Side-chain swaps in a minibinder against an AB hydrolase-1 domain-containing protein

The target is an AB hydrolase-1 domain-containing protein from unclassified Mesotoga; the sequence shown may be one domain of it.

Target sequence: MKNSVLAVIALLSTSLFAQDVPELYSAPVKKVQVGEIEMAYKVFGKGSPLLMIAGYGSPLESWDPYVVSALSKEFTVIVFDNRGIGRSTTSNATPSIELFAKGAADLVRTIGFEKVSVMG

Starting binder, the first parent sequence: MLEKLKKLLPEIGEERKKKKGKKDLFFLFAEISDDGKEVEIFANYAKDGKISVDKTRFKFRSDKGDDVLFILIYYFFKYFYFFIFYFKY

Folding the sequences together gives this model.
Amino acid sequence: MKNSVLAVIALLSTSLFAQDVPELYSAPVKKVQVGEIEMAYKVFGKGSPLLMIAGYGSPLESWDPYVVSALSKEFTVIVFDNRGIGRSTTSNATPSIELFAKGAADLVRTIGFEKVSVMG
Amino acid sequence: MLEKLKKLLPEIGEERKKKKGKKDLFFLFAEISDDGKEVEIFANYAKDGKISVDKTRFKFRSDKGDDVLFILIYYFFKYFYFFIFYFKY
């Protein structure tokens, strides 16, 4: 079945070129000024807004892309790099829980959300 | 919202349990209470193939304006670090 083998290879090649890249990776990185720093984030999905807070020191790509994809079907997912992580900048301010929380809250507000639920 | 999250995450959580192999905190979820006066934090644990939930509430008094988002996220971070300190040290 020479033609059948060629068709299988073409189908596999088409799948590789048109593969479903997880939106966590394919969504564009956006940046916004938050006080003295610039914060990087991604927003995608549909539904109630869900802010995802990664582990300490973890960039937004550290999430399991398939978990995030599943969530994005029911929620508007917000992932971000906290100050000094990944593509976000930092300042001379002393690190503290208050500082990190203020940055995240200001990010959420600046990108247009007044209410969110939080997951981590 | 937590209930929708639970419906989505049981299957995802089972995949994560397979990868980790130990009982562990599965995820934290937080929101402002319906009356607007508390931060509610739901710690979801995986144990023996079951998910159990511990609810913690933090009352707050805000003179308002900008602070509800901050208060929610602040208590989430505070709970997260308190949890790590108690269960890892």

Structures and binding effects alike are computed here, with the effects judged by how a model rates the interface, and nothing has been measured.

The first mutant carries four swaps: I12T, I73L, F76M and K78V. When you put them into the binder, predicted affinity for the target falls, so the parent sequence stays. I12 is on the binder's first helix, and the other three are on its second. In the parent, F76 lies against the target's I53, V118, M119 and G120; M76 keeps only V118 and M119. L73 gives up L51 but gains V118, T12 still reaches V67, and V78 now rests against I97. The lost aromatic surface at 76 may matter most, though the four swaps aren't separated.

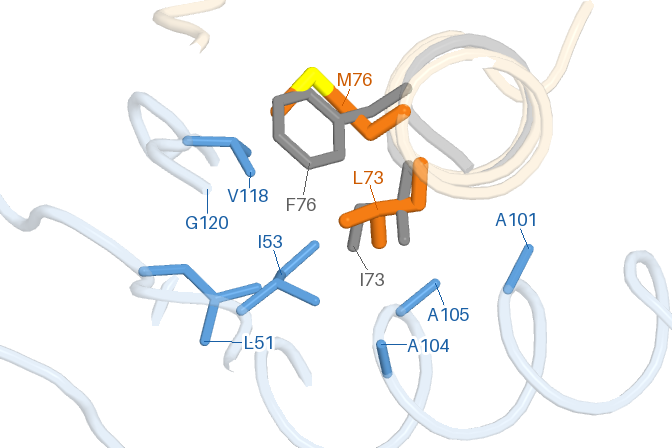
Close-up of I73L and F76M (old side chains gray, new ones orange, target residues blue), with the target's L51, I53, A101, A104, A105, V118 and G120. In every panel, a dashed line is a polar contact in that particular model; some don't hold up in repeat predictions, and the text doesn't count them.

The next mutant combines L5P, L8D, D66K and L69A. Binding to the target after these swaps: strongly reduced, tentatively, in the prediction. The parent sequence is kept. The model finds no docked arrangement it trusts, so there are no new contacts to compare. In the parent, L5 touches the target's F75 and M119, L8 sits among L71, E74 and F75, and L69 covers A105, V108 and R109. D66, in a loop, has no lasting contact. One plausible problem is D8, which would bring a negative charge towards the target's E74.

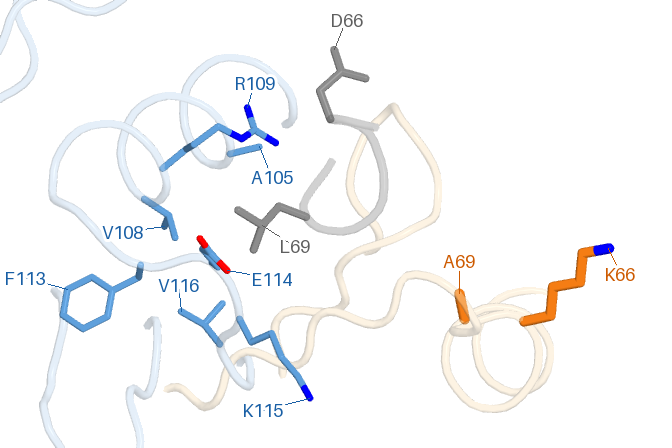
Close-up of L69A and D66K, laid onto the earlier design's pose, with the target's A105, V108, R109, F113, E114, K115 and V116.

Now take K4R, F27L, A30R and E31K together. Where these swaps are made, this binder's modelled affinity slips a long way, and the parent sequence is retained. Again the prediction doesn't settle on a reliable complex. K4 starts out beside the target's E74 and F75, and F27 beside M119. A30, on the binder's first strand, shares a backbone-to-backbone hydrogen bond with V118, while its neighbor E31 only grazes S117. A likely difficulty is R30, a long charged side chain where the parent has a tiny one, but no single swap can be blamed.

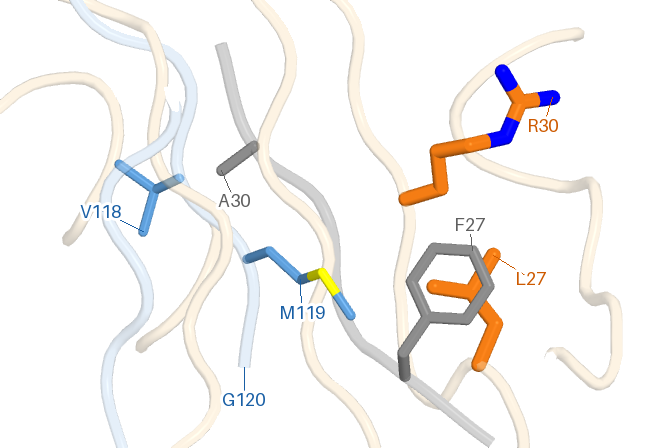
Close-up of F27L and A30R, laid onto the earlier design's pose, with the target's V118, M119 and G120.

D66E, F70Y, F76N and Y81S make up the following mutant. Here's the takeaway for this set: predicted binding deteriorates badly, and the parent sequence doesn't change. No trustworthy complex comes out. Three of the four residues are on the second helix, where F70 covers the target's E98, A101 and K102, F76 meets I53, V118, M119 and G120, and Y81 touches Y56 and I97. N76 would set a polar group among mostly hydrophobic neighbors, which may contribute.

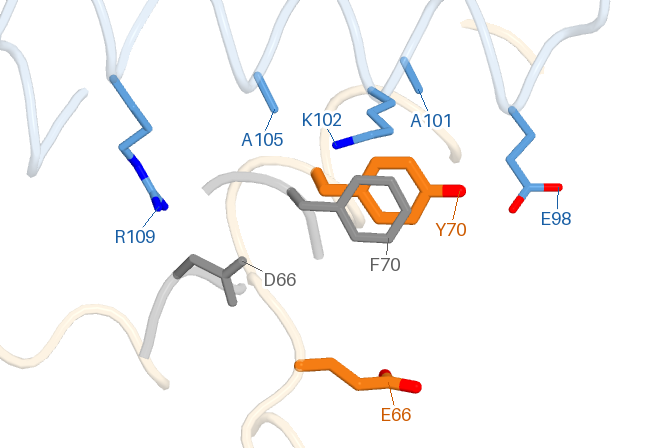
Close-up of F70Y and D66E, with the target's E98, A101, K102, A105 and R109.

The next mutant makes a single swap, F80H, further along the second helix. When you put F80H into the binder, predicted affinity for the target falls, so F80 remains in the parent sequence. F80 rests against the target's G55, whereas H80 has only a glancing contact with G120. Elsewhere, the binder's D34 gains a salt bridge with K115, but I12 loses V67, L69 loses R109 and Y81 loses I97. Histidine is more polar than phenylalanine, which probably suits this greasy contact less well.

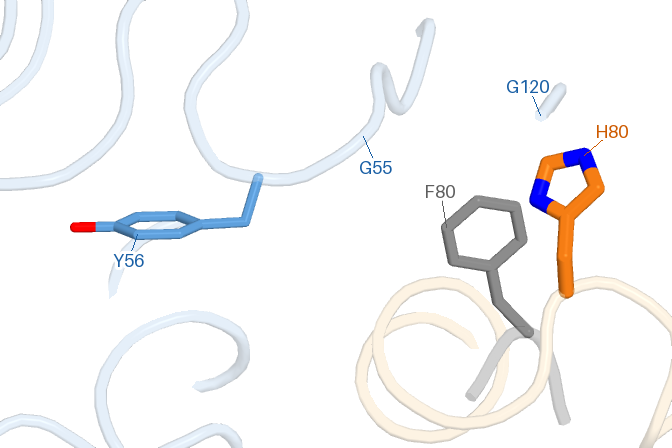
Close-up of F80H, with the target's G55, Y56 and G120.

Y74M is also tried alone. Binding to the target after Y74M: strongly reduced, tentatively, as the model sees it. The parent sequence keeps Y74. This second-helix tyrosine lies against the target's I97, E98 and A101. With M74 the model can't place the binder with confidence, so the new contacts are unknown. Methionine lacks the tyrosine's ring and hydroxyl, and losing them may hurt in this sequence.

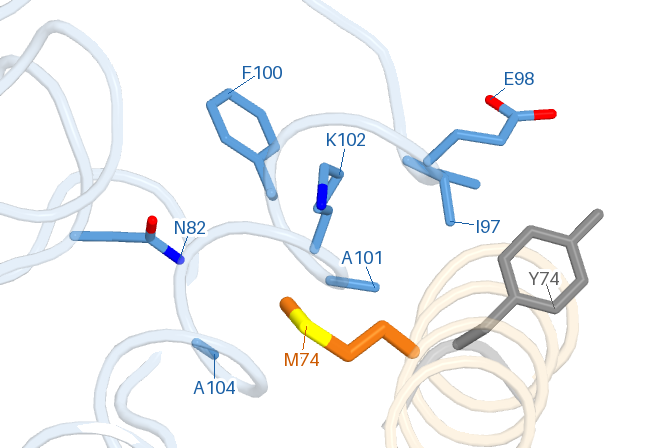
Close-up of Y74M, laid onto the earlier design's pose, with the target's N82, I97, E98, F100, A101, K102 and A104.

Another mutant joins L28I, L72I, F76V and Y81V. Where these are made, this binder's predicted affinity slips, and the parent sequence carries on unchanged. I28, on the first strand, keeps its backbone-to-backbone hydrogen bond with the target's G120. The second helix loses ground: I72 keeps V118 but not V116, V76 keeps I53 and V118 but not M119 or G120, and V81 keeps Y56 but not I97. The smaller side chains at 76 and 81 probably cover less of the target.

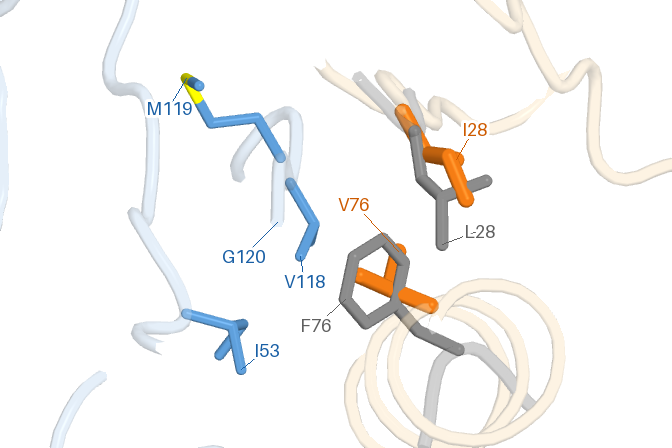
Close-up of F76V and L28I, with the target's I53, V118, M119 and G120.

L9Y is a lone swap on the first helix. Here's the takeaway for L9Y: predicted binding deteriorates, and L9 stays in the parent sequence. L9 touches the target's L71, but Y9 has no lasting contact. There are gains nearby: K4's side chain hydrogen-bonds to the backbone of E74, L8 reaches A70 and E15 reaches Y66. They don't make up the difference in the prediction, perhaps because tyrosine's polar hydroxyl suits the spot by L71 less well.

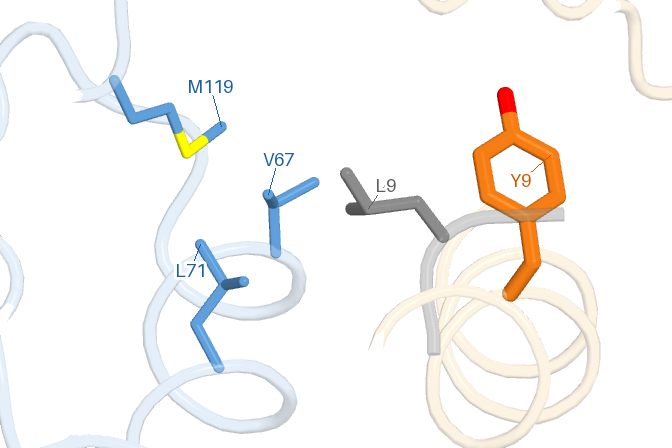
Close-up of L9Y, with the target's V67, L71 and M119.

The next mutant returns to four familiar positions with L28F, L72F, F76L and Y81L. When you put these into the binder, predicted affinity for the target falls steeply, so the parent sequence is untouched. There is no dependable complex to read. In the parent, L28 makes its backbone bond to the target's G120, L72 sits by V116 and V118, and F76 and Y81 make the contacts described above. L76 and L81 both give up an aromatic ring, which may be part of the cost.

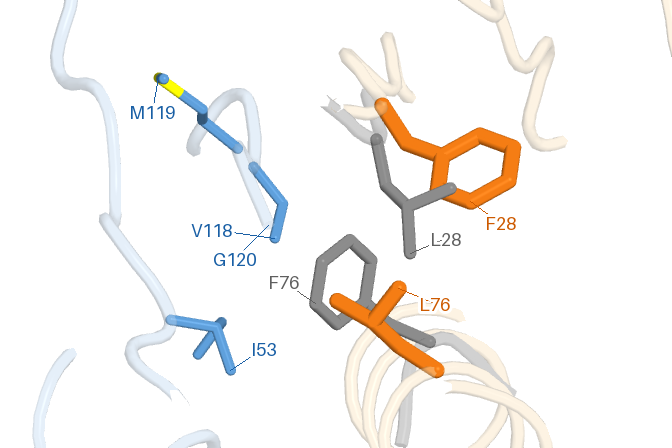
Close-up of F76L and L28F, with the target's I53, V118, M119 and G120.

Next come L8V, F27Y, L28V and Y74M together. Binding to the target after these swaps: improved, tentatively, by the model's estimate. All four are carried forward, giving a new parent sequence. Y27 now meets the target's W63 and V67 as well as M119, and its larger, partly polar ring may help there. V28 keeps the backbone bond to G120, and M74 still touches I97, E98 and A101. V8 loses F75 while holding L71 and E74. M74 failed alone, so its effect evidently depends on the surrounding sequence, and this trial can't say which swap helps.

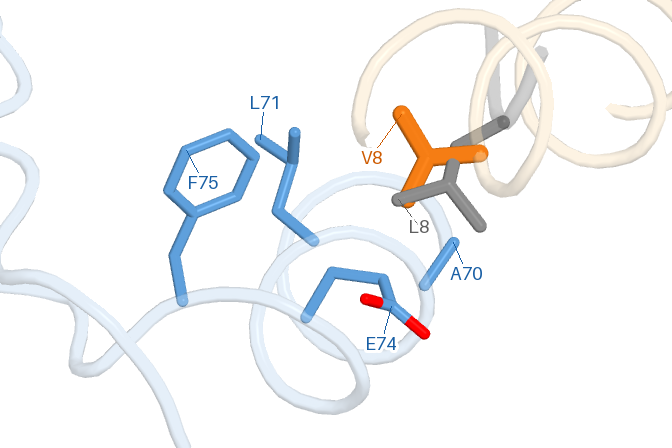
Close-up of L8V, with the target's A70, L71, E74 and F75.

Built on that parent, a mutant takes L9V, E14K, A30G and M74E. Where these are made, this binder's predicted affinity slips, and the parent sequence stands. Positions 9 and 14 have no lasting target contact before or after, and G30 keeps the backbone bond to V118. At 74, the change is clear: M74 touches the target's I97, E98 and A101, while E74 keeps only A101 and puts its negative charge near E98. That repulsion is a likely cost. The binder's E11 also loses its salt bridge with the target's K73.

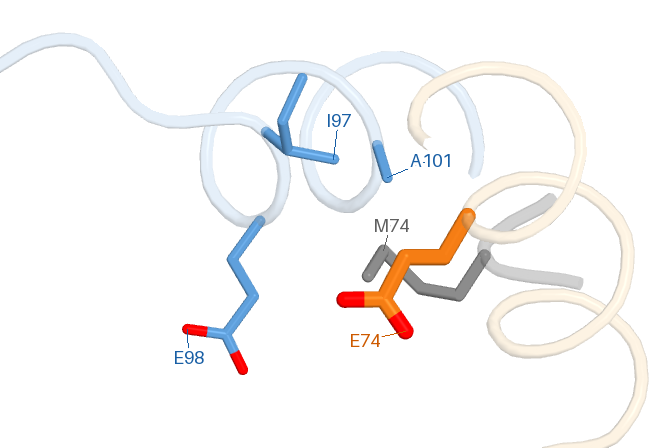
Close-up of M74E, with the target's I97, E98 and A101.

V8L restores the starting residue at position 8, leaving the other recent swaps in place. Here's the takeaway for V8L: predicted binding improves, and the parent sequence now has L8 alongside Y27, V28 and M74. V8 touches the target's L71 and E74; L8 adds A70 and F75. The longer hydrophobic side chain plausibly covers more of this patch, even though E11 loses its salt bridge with K73. Since this swap stands alone, it also suggests that L8V wasn't what helped the earlier group.

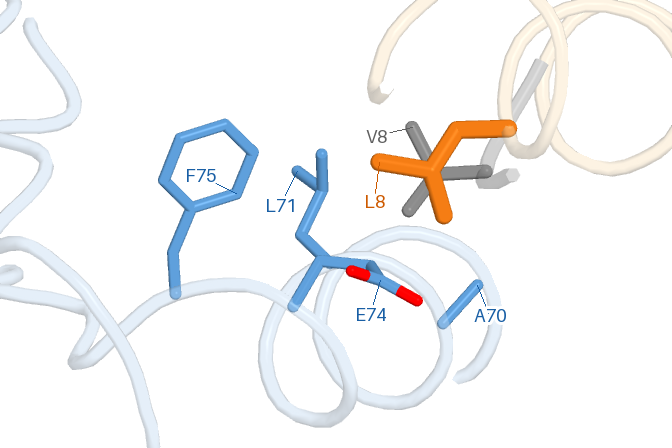
Close-up of V8L, with the target's A70, L71, E74 and F75.

I51V is a small trim on the binder's third strand. When you put I51V into the binder, predicted affinity for the target falls sharply, so I51 stays in the parent sequence. I51 has no lasting contact with the target, and the model offers no reliable complex for V51. The contacts therefore don't explain this result.

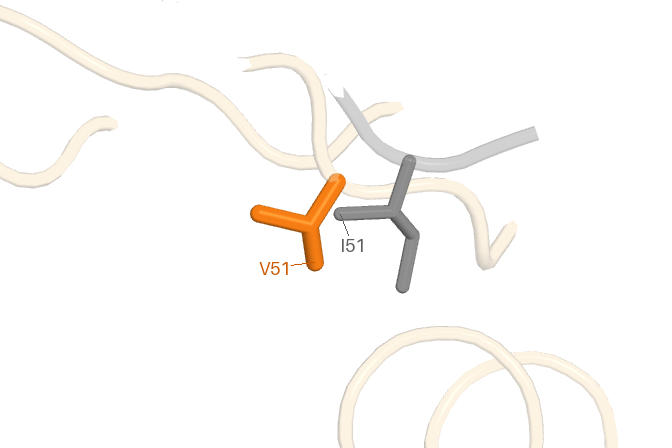
Close-up of I51V, laid onto the earlier design's pose, with no target residue close enough to be drawn.

F70K puts a charge in the middle of the second helix's contact surface. Binding to the target after F70K: strongly reduced, tentatively, in the computed picture. F70 remains in the parent sequence. K70 still touches the target's E98, A101 and K102, and even forms a salt bridge with E98. But its positive charge also sits beside K102, which may offset that gain. Meanwhile the binder's D67 loses its salt bridge with K102, E31 its hydrogen bond to S117, and L69 its contact with R109.

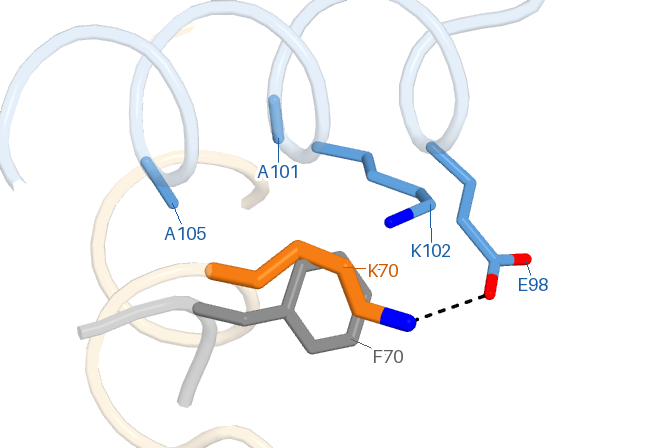
Close-up of F70K, with the target's E98, A101, K102 and A105.

The next mutant brings together K4Q, A30F, E31L and L69I. Where these are made, this binder's modelled affinity slips badly, and the parent sequence is retained. In the parent, K4's side chain hydrogen-bonds to the target's S48 and to the backbone of E74; Q4 keeps only a looser contact with E74. L31 can't replace E31's side-chain hydrogen bond to S117. F30 keeps the backbone bond to V118, and I69 still touches A105, V108, R109 and E114. The lost polar contacts at 4 and 31 may explain much of the drop, but the swaps come as a group.

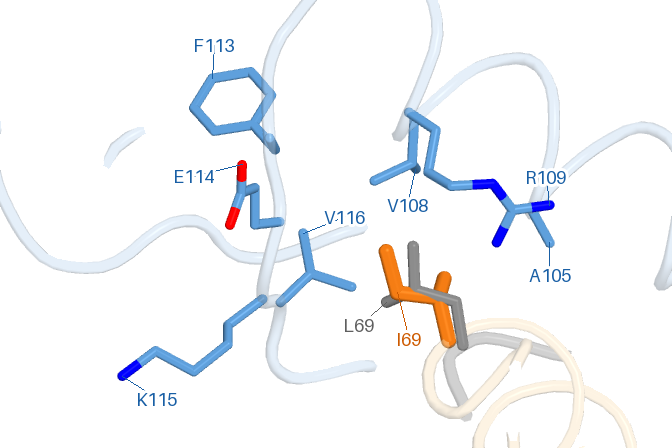
Close-up of L69I, with the target's A105, V108, R109, F113, E114, K115 and V116.

K7S, V28L, F70Y and L72I form another group. Here's the takeaway for these swaps: predicted binding deteriorates heavily, and the parent sequence remains. L28 keeps its backbone bond to the target's G120, Y70 still covers E98, A101 and K102, and I72 still touches V118. K7, however, has a salt bridge with E74 that the short, uncharged S7 can't make, which is one likely cost. E31 also loses S117, and D67 loses its salt bridge with K102.

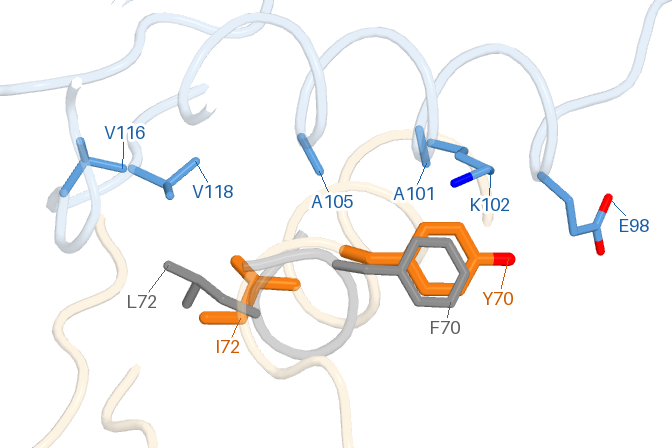
Close-up of F70Y and L72I, with the target's E98, A101, K102, A105, V116 and V118.

F80M tests position 80 by itself in the current parent. When you put F80M into the binder, predicted affinity for the target falls, so F80 holds its place in the parent sequence. F80 now rests against the target's G120, and M80 has no lasting contact at all. K4 also loses its bond to S48, and K7 its salt bridge with E74. Methionine is hydrophobic but has no ring, so the aromatic surface may be what counts here.

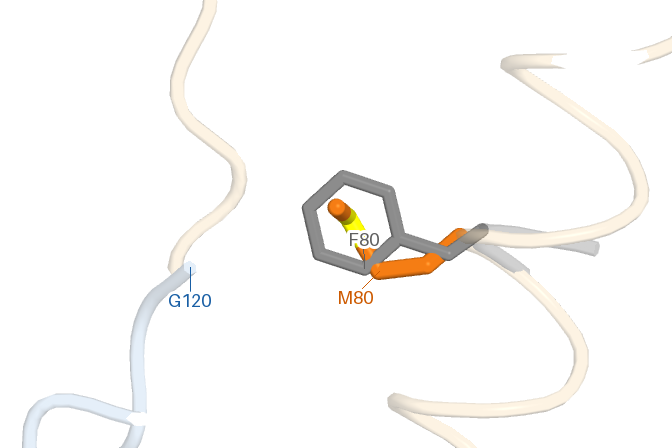
Close-up of F80M, with the target's G120.

M74F gives position 74 an aromatic side chain again. Binding to the target after M74F: reduced, tentatively, according to the model. M74 stays in the parent sequence. F74 touches the same target residues as M74, namely I97, E98 and A101, so its own contacts don't explain the drop. The binder's D67 does lose its salt bridge with K102, which may contribute.

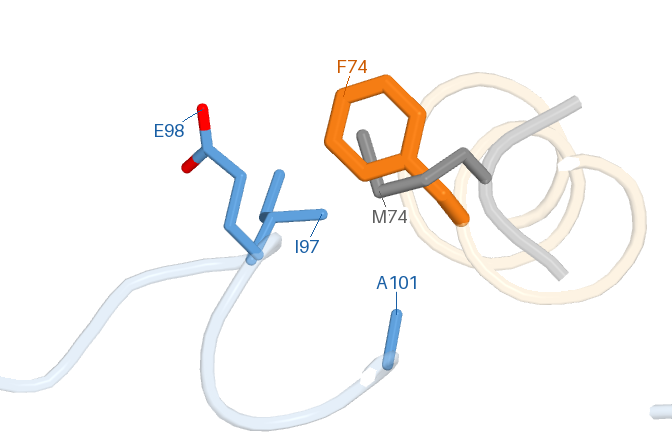
Close-up of M74F, with the target's I97, E98 and A101.

The best design overall is the parent sequence that came out of V8L. It differs from the start by F27Y, L28V and Y74M, and its predicted binding is far better.

Final binder: MLEKLKKLLPEIGEERKKKKGKKDLFYVFAEISDDGKEVEIFANYAKDGKISVDKTRFKFRSDKGDDVLFILIMYFFKYFYFFIFYFKY

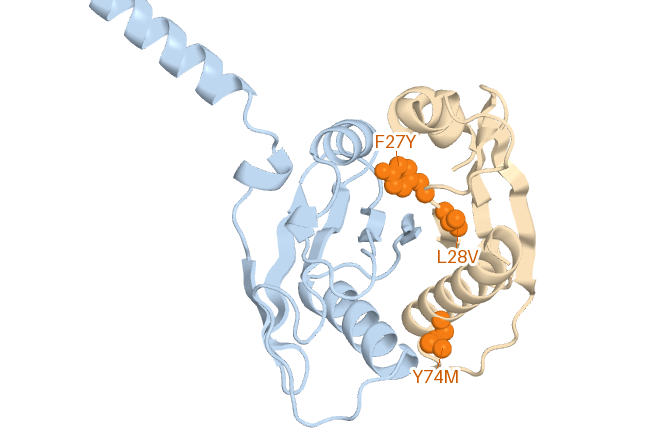
The whole final complex, with the target pale blue, the binder pale orange, and the side chains that differ from the start shown as orange spheres.

What does this target want from a binder? The predictions favor a hydrophobic second helix. F70 covers the target's E98, A101 and K102, and a lysine there is costly even with a salt bridge to E98. F80 does better than histidine or methionine, each tried alone. F76 sits among I53, V118, M119 and G120; methionine, asparagine, valine and leucine there all appear in weaker groups, so a phenylalanine looks sensible, though it was never tested in isolation. L69 and L72 are likewise worth keeping, with the same doubt.

On the first helix, leucine at 8 suits the patch of A70, L71, E74 and F75, and beats valine in a direct comparison. Around it, lysines at 4 and 7 suit the target's acidic E74. On the first strand, the backbone bonds to V118 and G120 survive several side-chain changes, so keeping them isn't enough by itself. E31 adds a side-chain bond to S117, and D67, in the loop before the second helix, can pair with K102 and R109.

Position 74 teaches caution. Methionine fails alone in the starting sequence, yet belongs to the best design, where phenylalanine is predicted to be weaker. Y27 gains contacts with W63 and V67, but it arrived with other swaps, so its share of the credit is unknown.

Avoid negative charge near the target's E74 and E98, positive charge beside K102, and polar or shortened side chains in the hydrophobic patches. Be careful away from the interface too: I51 touches nothing on the target, yet trimming it is predicted to be very costly.